The target is an integrative and conjugative element protein (TIGR02256 family) from Rhizobiaceae.

Target sequence: MQPDMIYAMGPKAYVLLPARVLAIMQSFVVGDEGQREAGGILIGSHRGDHIEIKDCTVPLRSDVRKRFLFDRKDRGHQKAAMTAWNSSGGTETFVGEWHSHPEDYPRPSSLDRSTWRDITMRENRKVIFMIVGRKELWAGWGKTGVIEPIYPVI

Starting minibinder: MSKEEKKEFSETLEIIKYIFAPNELTKKQMIKALKKMIKYLEDSGENDEVSKKLLKILKKLLKIAKNSSDKEFKKKVIKKLEKALNA

Predicted structure:
């Protein structure tokens, strides 16, 4: 059983990734699921400068899934974020996005960075970005067009 | 510390407690995590009151983990965190 993953986003800011959410993402890089990129949003809460991830969405019917592209088109992702916000009394919401790369040690592409930059220009708070690969998870955060990697402390 | 600084300190300690309490970590893994947290804080060069207190408590947690048995390290680290939160 793998532990929860914890990232240092700054000297006094952490990102918590539950093992359950990590396992969901990892399920999309093995077997037949690993033939096409997958993705979704990350749902969680802000606690001061810290981010606690609590859930994720997964590919939905209207999403585009190709070998080297995941395009989150289905409105169900936004609907899931709104449902979390309502059911939590306004504490759980969109905190980031994830997608898979069919490779061992993923790194963001120029397209990934461009898409993420646009997201950070629409969001008022730090946004978490994750790329799940076969052997490693790449993680970063972004705000106002700037994307920086984060690294696990666990 | 100001009211805002006390809140920042408490929130950070609560997160650190949440990092360790439910996680199934070996003693070696917890020691490695504490060393990384200390290094990130030291490398930041931040010298405000919150940073100073966090560094002090993290170093104390590291000492506790190193000096505790494989069966007791987590309980003792969590107990120290809870004491610091209630101080």
């Amino acid at each position: 059983m793998q532990p929860d993953m914890i990232y240092a986003m700054g000297p006094k800011a952490y990102v918590l990734l539950p093992a359950r959410v990590l396992a969901i993402m990892q399920s999309f890089v093995v077997g037949d699921e690993g033939q096409r990129e997958a993705g979704g949003i990350l749902i969680g809460s802000h606690r001061g400068d810290h981010i606690e991830i609590k859930d994720c969405t997964v590919p939905l019917r209207s999403d585009v899934r190709k070998r080297f592209l995941f395009d989150r088109k289905d409105r169900g992702h936004q609907k899931a974020a709104m449902t979390a916000w309502n059911s939590s009394g306004g504490t759980e919401t969109f905190v980031g996005e994830w997608h898979s790369h069919p490779e061992d040690y993923p790194r963001p592409s120029s397209l990934d960075r461009s898409t993420w930059r646009d997201i950070t220009m629409r969001e008022n708070r730090k946004v978490i970005f994750m790329i799940v690969g076969r052997k490693e998870l790449w993680a970063g955060w972004g705000k106002t067009g700037v994307i920086e990697p984060i690294y696990p402390v666990i | 510390m100001s009211k805002e600084e006390k809140k920042e300190f408490s929130e950070t300690l609560e997160i650190i407690k949440y990092i360790f309490a439910p996680n199934e970590l070996t003693k070696k893994q917890m020691i490695k995590a504490l060393k990384k947290m200390i290094k990130y804080l030291e490398d930041s060069g931040e010298n405000d009151e919150v940073s100073k207190k966090l560094l002090k408590i993290l170093k104390k947690l590291l000492k506790i983990a190193k000096n505790s048995s494989d069966k007791e390290f987590k309980k003792k680290v969590i107990k120290k965190l809870e004491k610091a939160l209630n101080a």

All structures and binding outcomes here are computer predictions, not measurements.

## Candidate 1: E24P

Binder E24, in the loop after helix 1, has no lasting contact with the target. There is reason to expect that proline here makes binding stronger. The new ring rests against target P3, and it may help both by adding nonpolar contact and by stiffening the loop. E24P enters the working design.

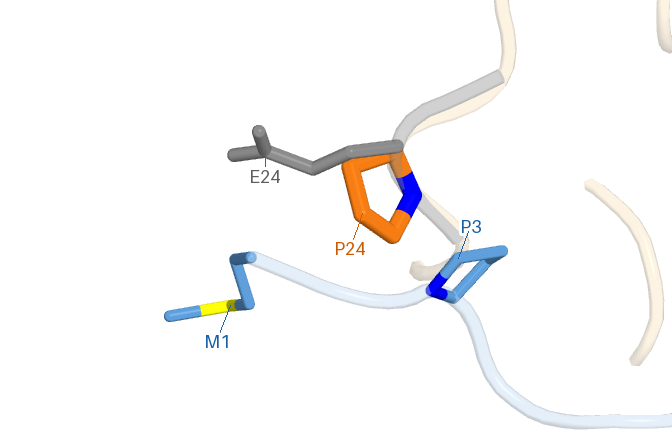
E24P near target M1 and P3, with the old side chain in gray, the new one in orange and target residues in blue. Here and below, any dashes link polar atoms that lie close in one sampled model; the description keeps to bonds found in a majority of the models.

## Candidate 2: A33Y

Binder A33, in helix 2, lies against target I154. The predicted effect of tyrosine here is strongly unfavorable. It still meets I154, but binder L25 loses that residue, and binder I16 and I19 lose target Y14. New hydrogen bonds to the target backbone elsewhere do not compensate. The ring is probably too bulky for this spot and disturbs the surrounding fit. A33 stays.

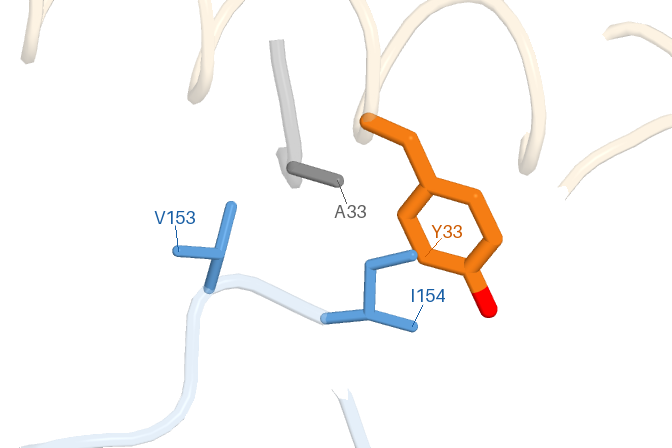
A33Y beside target V153 and I154.

## Candidate 3: I15K

Binder I15, in helix 1, sits against target Y14, R47 and H50. It would seem that lysine leaves predicted affinity lower. Of those partners it keeps only H50, and binder T12 loses its hydrogen bond to that histidine. The likely cost is the loss of nonpolar cover for Y14, together with a positive charge placed near R47. The mutation is dropped.

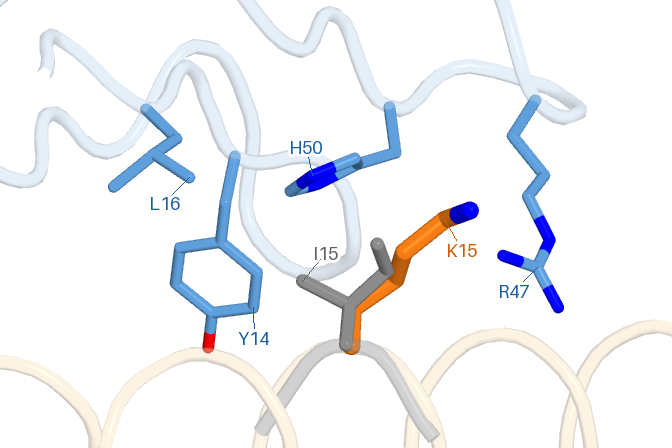
I15K among target Y14, L16, R47 and H50.

## Candidate 4: Y40L

Binder Y40, in helix 2, leans on target A8 and V153. If it became leucine, binding would probably be improved. The leucine only grazes target A8, P11 and V153, while binder Y18 gains a hydrogen bond to target E52 and binder I16 loses target Y14. These contacts do not clearly explain the gain, though a less bulky side chain may let the helices settle better. Y40L joins E24P in the working design.

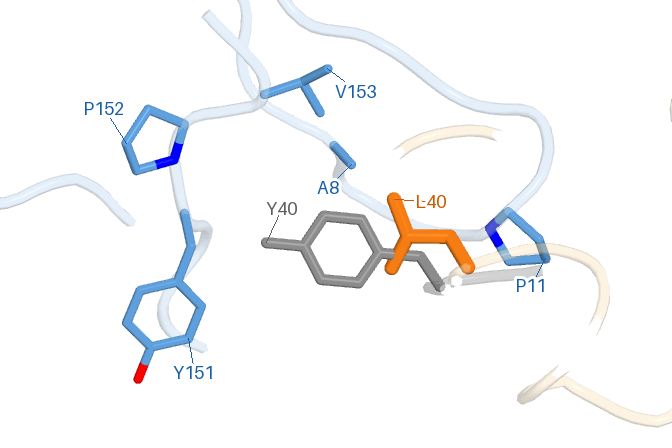
Y40L with target A8, P11, Y151, P152 and V153.

## Candidate 5: Y18K

Binder Y18, in helix 1, contacts target L16 and E52 and hydrogen-bonds to the latter. Lysine here is expected to make binding stronger. It forms a salt bridge with E52, which apparently outweighs having the positive target residues R47 and K54 nearby. Binder I19 also shifts from target Y14 to L16, covering the residue the tyrosine leaves, and binder L40 settles onto target P11. Y18K is carried forward.

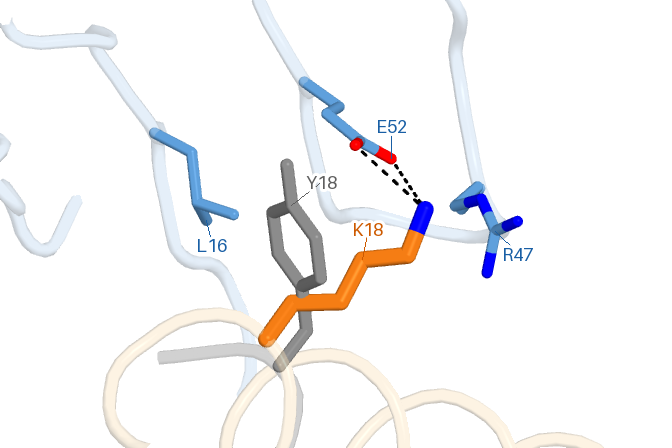
Y18K near target L16, R47 and E52.

## Candidate 6: L40A

Binder L40 now rests on target P11. For alanine at this position, the computed call is unfavorable. The methyl group scarcely reaches P11. With leucine ranking above both tyrosine and alanine, the site seems to suit a medium-sized nonpolar side chain, large enough to fill the space without crowding it. L40 stays.

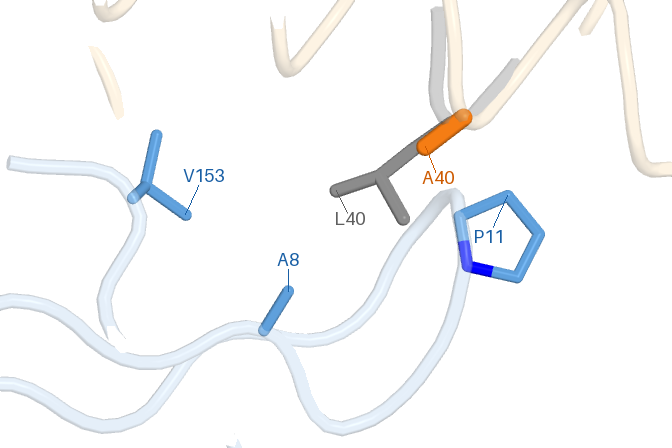
L40A facing target A8, P11 and V153.

## Candidate 7: I78V

Binder I78, in helix 4, makes no steady contact with the target. Valine appears to leave predicted affinity where it was. It makes no contact either, and one methyl group away from the interface presumably matters little. The working design is unchanged.

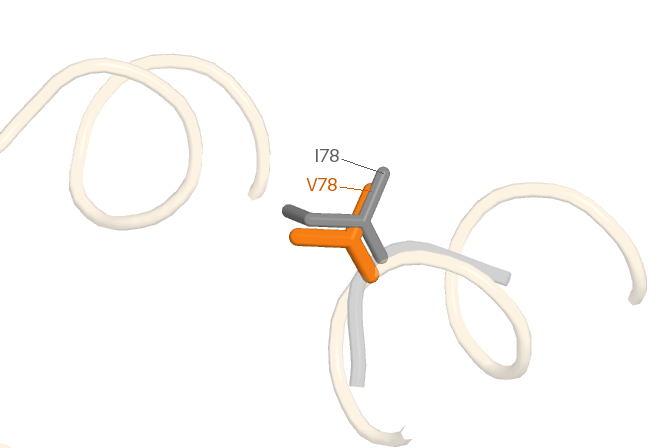
I78V, with no target residue close enough to show.

## Candidate 8: L41H

Binder L41, in helix 2, touches target P11. If L41H were made, binding would probably be about the same. Histidine keeps the contact and adds a hydrogen bond to the P11 backbone. That bond may only repay the cost of taking a polar group out of water. The mutation is not kept.

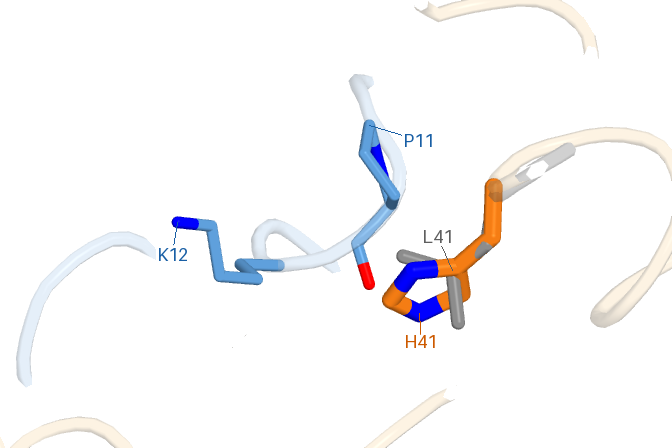
L41H beside target P11 and K12.

## Candidate 9: E14D

Binder E14, in helix 1, only brushes target R47. There is reason to expect that aspartate makes binding neither stronger nor weaker. It does form a salt bridge with R47, but the charge is unchanged, and a pair at the edge of an interface may be worth little in water. E14 stays.

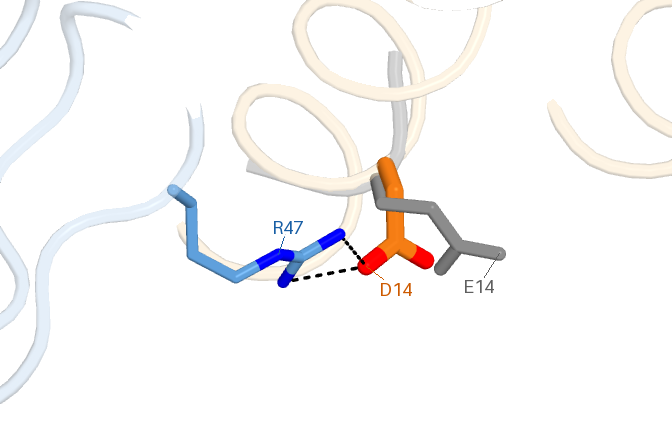
E14D next to target R47.

## Candidate 10: N67K

Binder N67, in helix 3, has no regular partner on the target. The prediction for lysine is neutral. It finds no partner either, so the added charge is probably too remote to matter. Binder M37 loses target V153 and binder L40 loses target P11, with no evident penalty. N67 is retained.

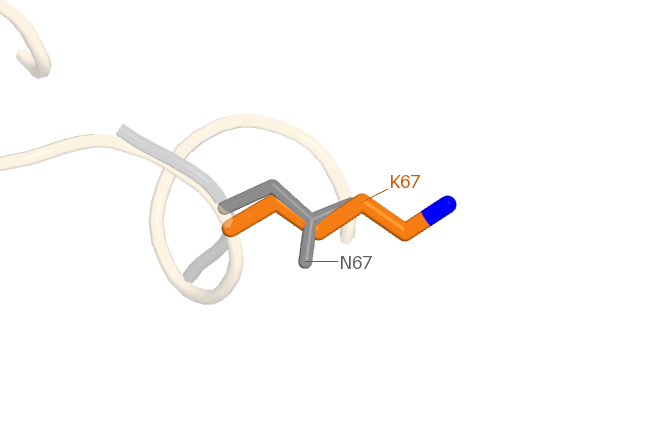
N67K, with no target residue within drawing range.

## Candidate 11: A21G

Binder A21, at the end of helix 1, does not engage the target. It would seem that glycine leaves modelled affinity much as it was. It also stays clear of the target, and its flexibility may be easier to tolerate at a helix end than in the middle. The working design keeps A21.

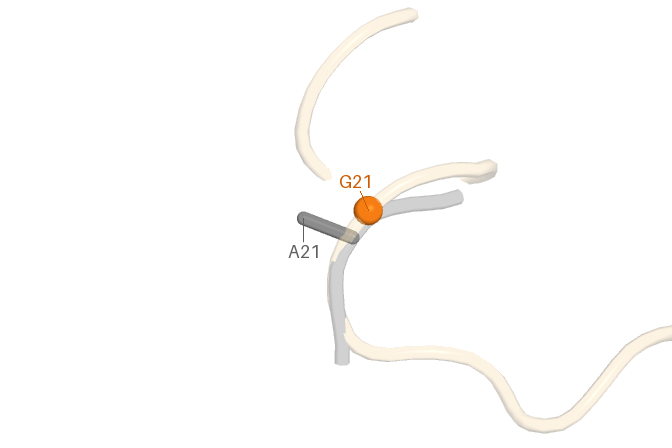
A21G, with no target residue nearby to display.

## Candidate 12: S10I

Binder S10 lies in helix 1 without a steady target contact. With isoleucine there, binding would probably be untouched. The larger side chain still does not engage the target, so its extra nonpolar surface likely adds nothing to the interface. S10I is set aside.

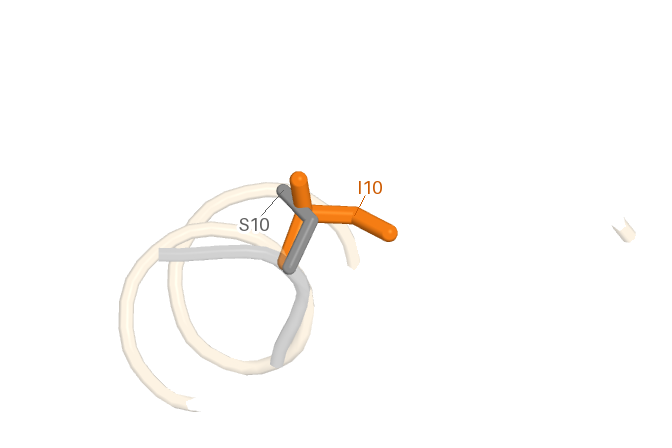
S10I, too far from the target for any of its residues to appear.

## Candidate 13: N47T

Binder N47, in the loop between helices 2 and 3, makes no lasting target contact. Threonine is expected to make binding neither stronger nor weaker. It gains no contact, and the flanking binder residues E46 and D48 keep their salt bridges to target K12, which is probably what matters in this loop. N47 stays.

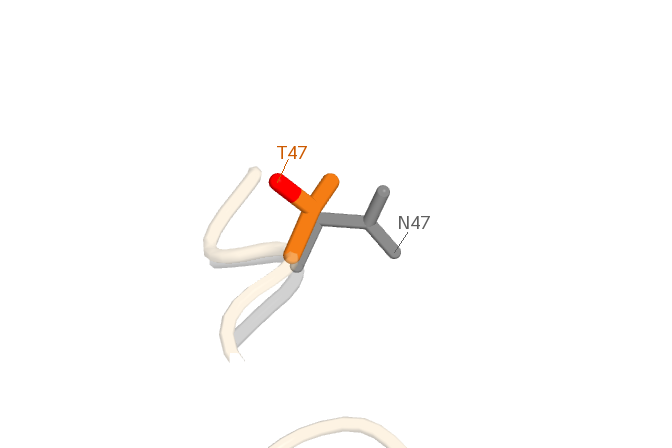
N47T, with no target residue near enough to include.

## Candidate 14: I15V

In the working design, binder I15 contacts target Y14, L16 and H50. The computed call on valine is neutral. It gives up L16 but holds Y14 and H50. Set beside the lysine result, this suggests that nonpolar character matters more here than exact length. I15 is retained.

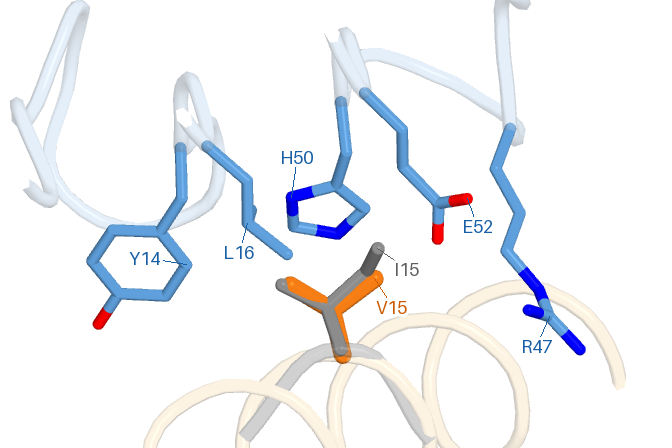
I15V among target Y14, L16, R47, H50 and E52.

## Candidate 15: N23I

Binder N23, in the loop after helix 1, lies against target P3 and D4 and hydrogen-bonds to the D4 backbone. Isoleucine appears to leave predicted affinity lower. It loses these contacts and only skims target M1. Its side chain cannot hydrogen-bond, so the loop probably loses its anchor on the target's N-terminal segment. The mutation is dropped.

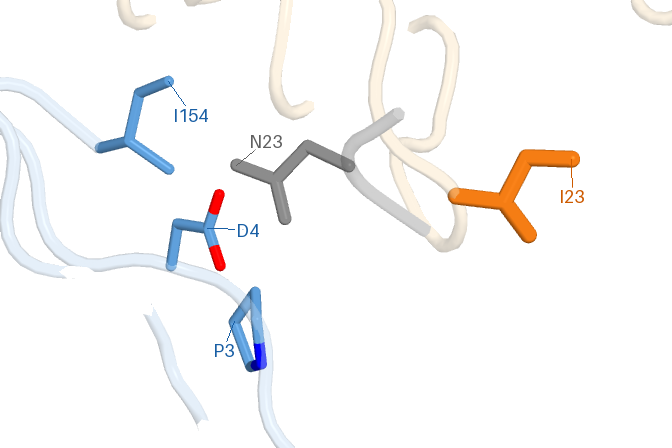
N23I near target P3, D4 and I154.

## Candidate 16: L41I

Binder L41 sits against target P11. If it became isoleucine, binding would probably be unaffected. The isomer keeps the P11 contact. Since leucine, histidine and isoleucine all reach the proline and fare alike, this position seems tolerant of both shape and polarity. L41 stays.

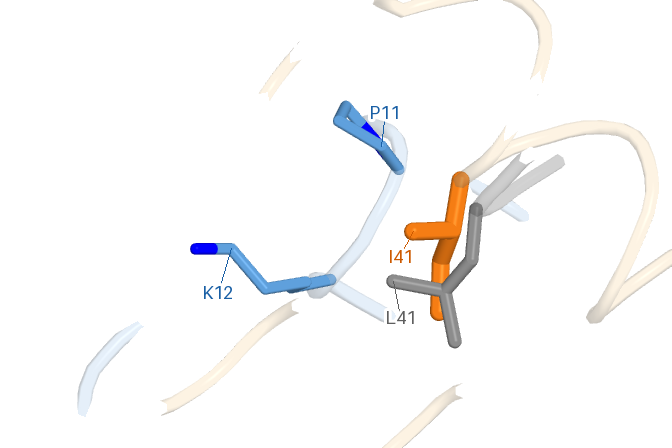
L41I beside target P11 and K12.

## Candidate 17: E8W

Binder E8, in helix 1, forms a salt bridge with target K12 and lies near the like-charged target D49. There is reason to expect that tryptophan makes binding much weaker. The ring lies against K12 but cannot pair with its charge, and binder L54 loses its contact with that lysine. Losing the bridge and crowding the site probably cost far more than is gained by relieving repulsion from D49. E8 stays.

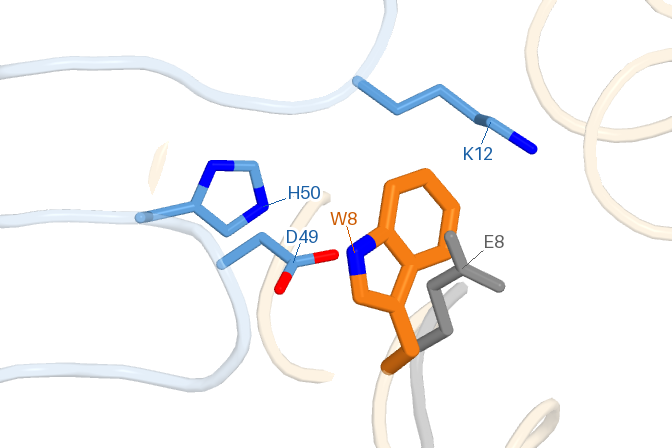
E8W with target K12, D49 and H50.

## Candidate 18: E11R

Binder E11, in helix 1, lightly touches target R47, G48 and H50. The predicted effect of arginine is neutral. It lies along R47 and G48, while binder E14 gains a salt bridge to R47. The added contacts may offset bringing two positive charges together. The mutation is not kept.

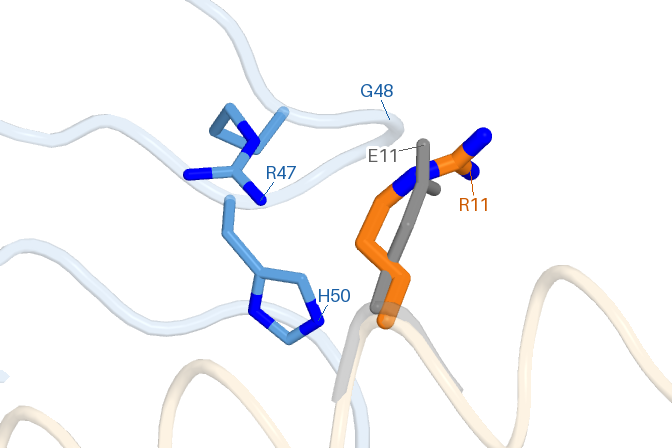
E11R near target R47, G48 and H50.

## The final design

The best design is candidate 5, which carries E24P, Y40L and Y18K. It is predicted to bind far better than the start, and its modelled interface is confident.

Final sequence: MSKEEKKEFSETLEIIKKIFAPNPLTKKQMIKALKKMIKLLEDSGENDEVSKKLLKILKKLLKIAKNSSDKEFKKKVIKKLEKALNA

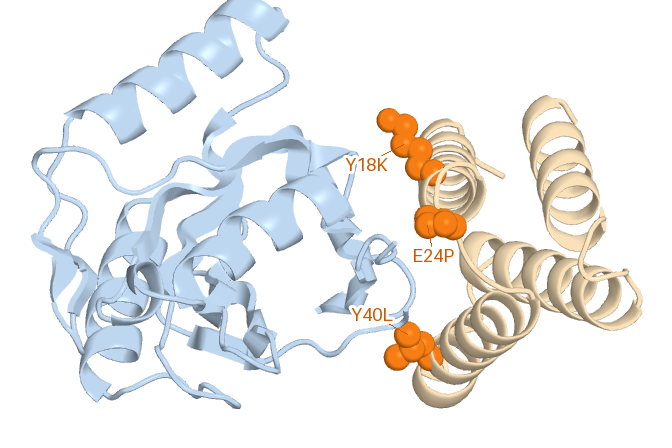
The final complex, with the target in pale blue, the binder in pale orange and side chains that differ from the start as orange spheres.

## What the predictions favor

At the charged sites, the predictions favor complementary partners. Target K12 is held by binder E8, E46 and D48, with a hydrogen bond from S51 and nonpolar contact from L54, though only E8 of this group is tested. Opposite target E52, lysine at binder position 18 does better than tyrosine.

Along the target's strands and C-terminal tail, they favor nonpolar side chains of fitting size. Binder position 15 takes isoleucine or valine against target Y14 and H50, position 33 suits a small residue against target I154, and position 40 prefers leucine near target P11. Binder T12, I19, L25, K36, M37 and S44 complete this surface but are untested. At the target's N-terminus, the predictions favor binder N23 for its bond to the D4 backbone and binder P24 against P3.

The changes to avoid are a large aromatic at binder position 8 or 33, lysine at 15, alanine or a return to tyrosine at 40, and loss of the hydrogen-bonding side chain at 23. The substitutions tried at binder positions 11, 14 and 41, and those away from the interface, leave predicted binding about the same, even where they add a hydrogen bond or salt bridge.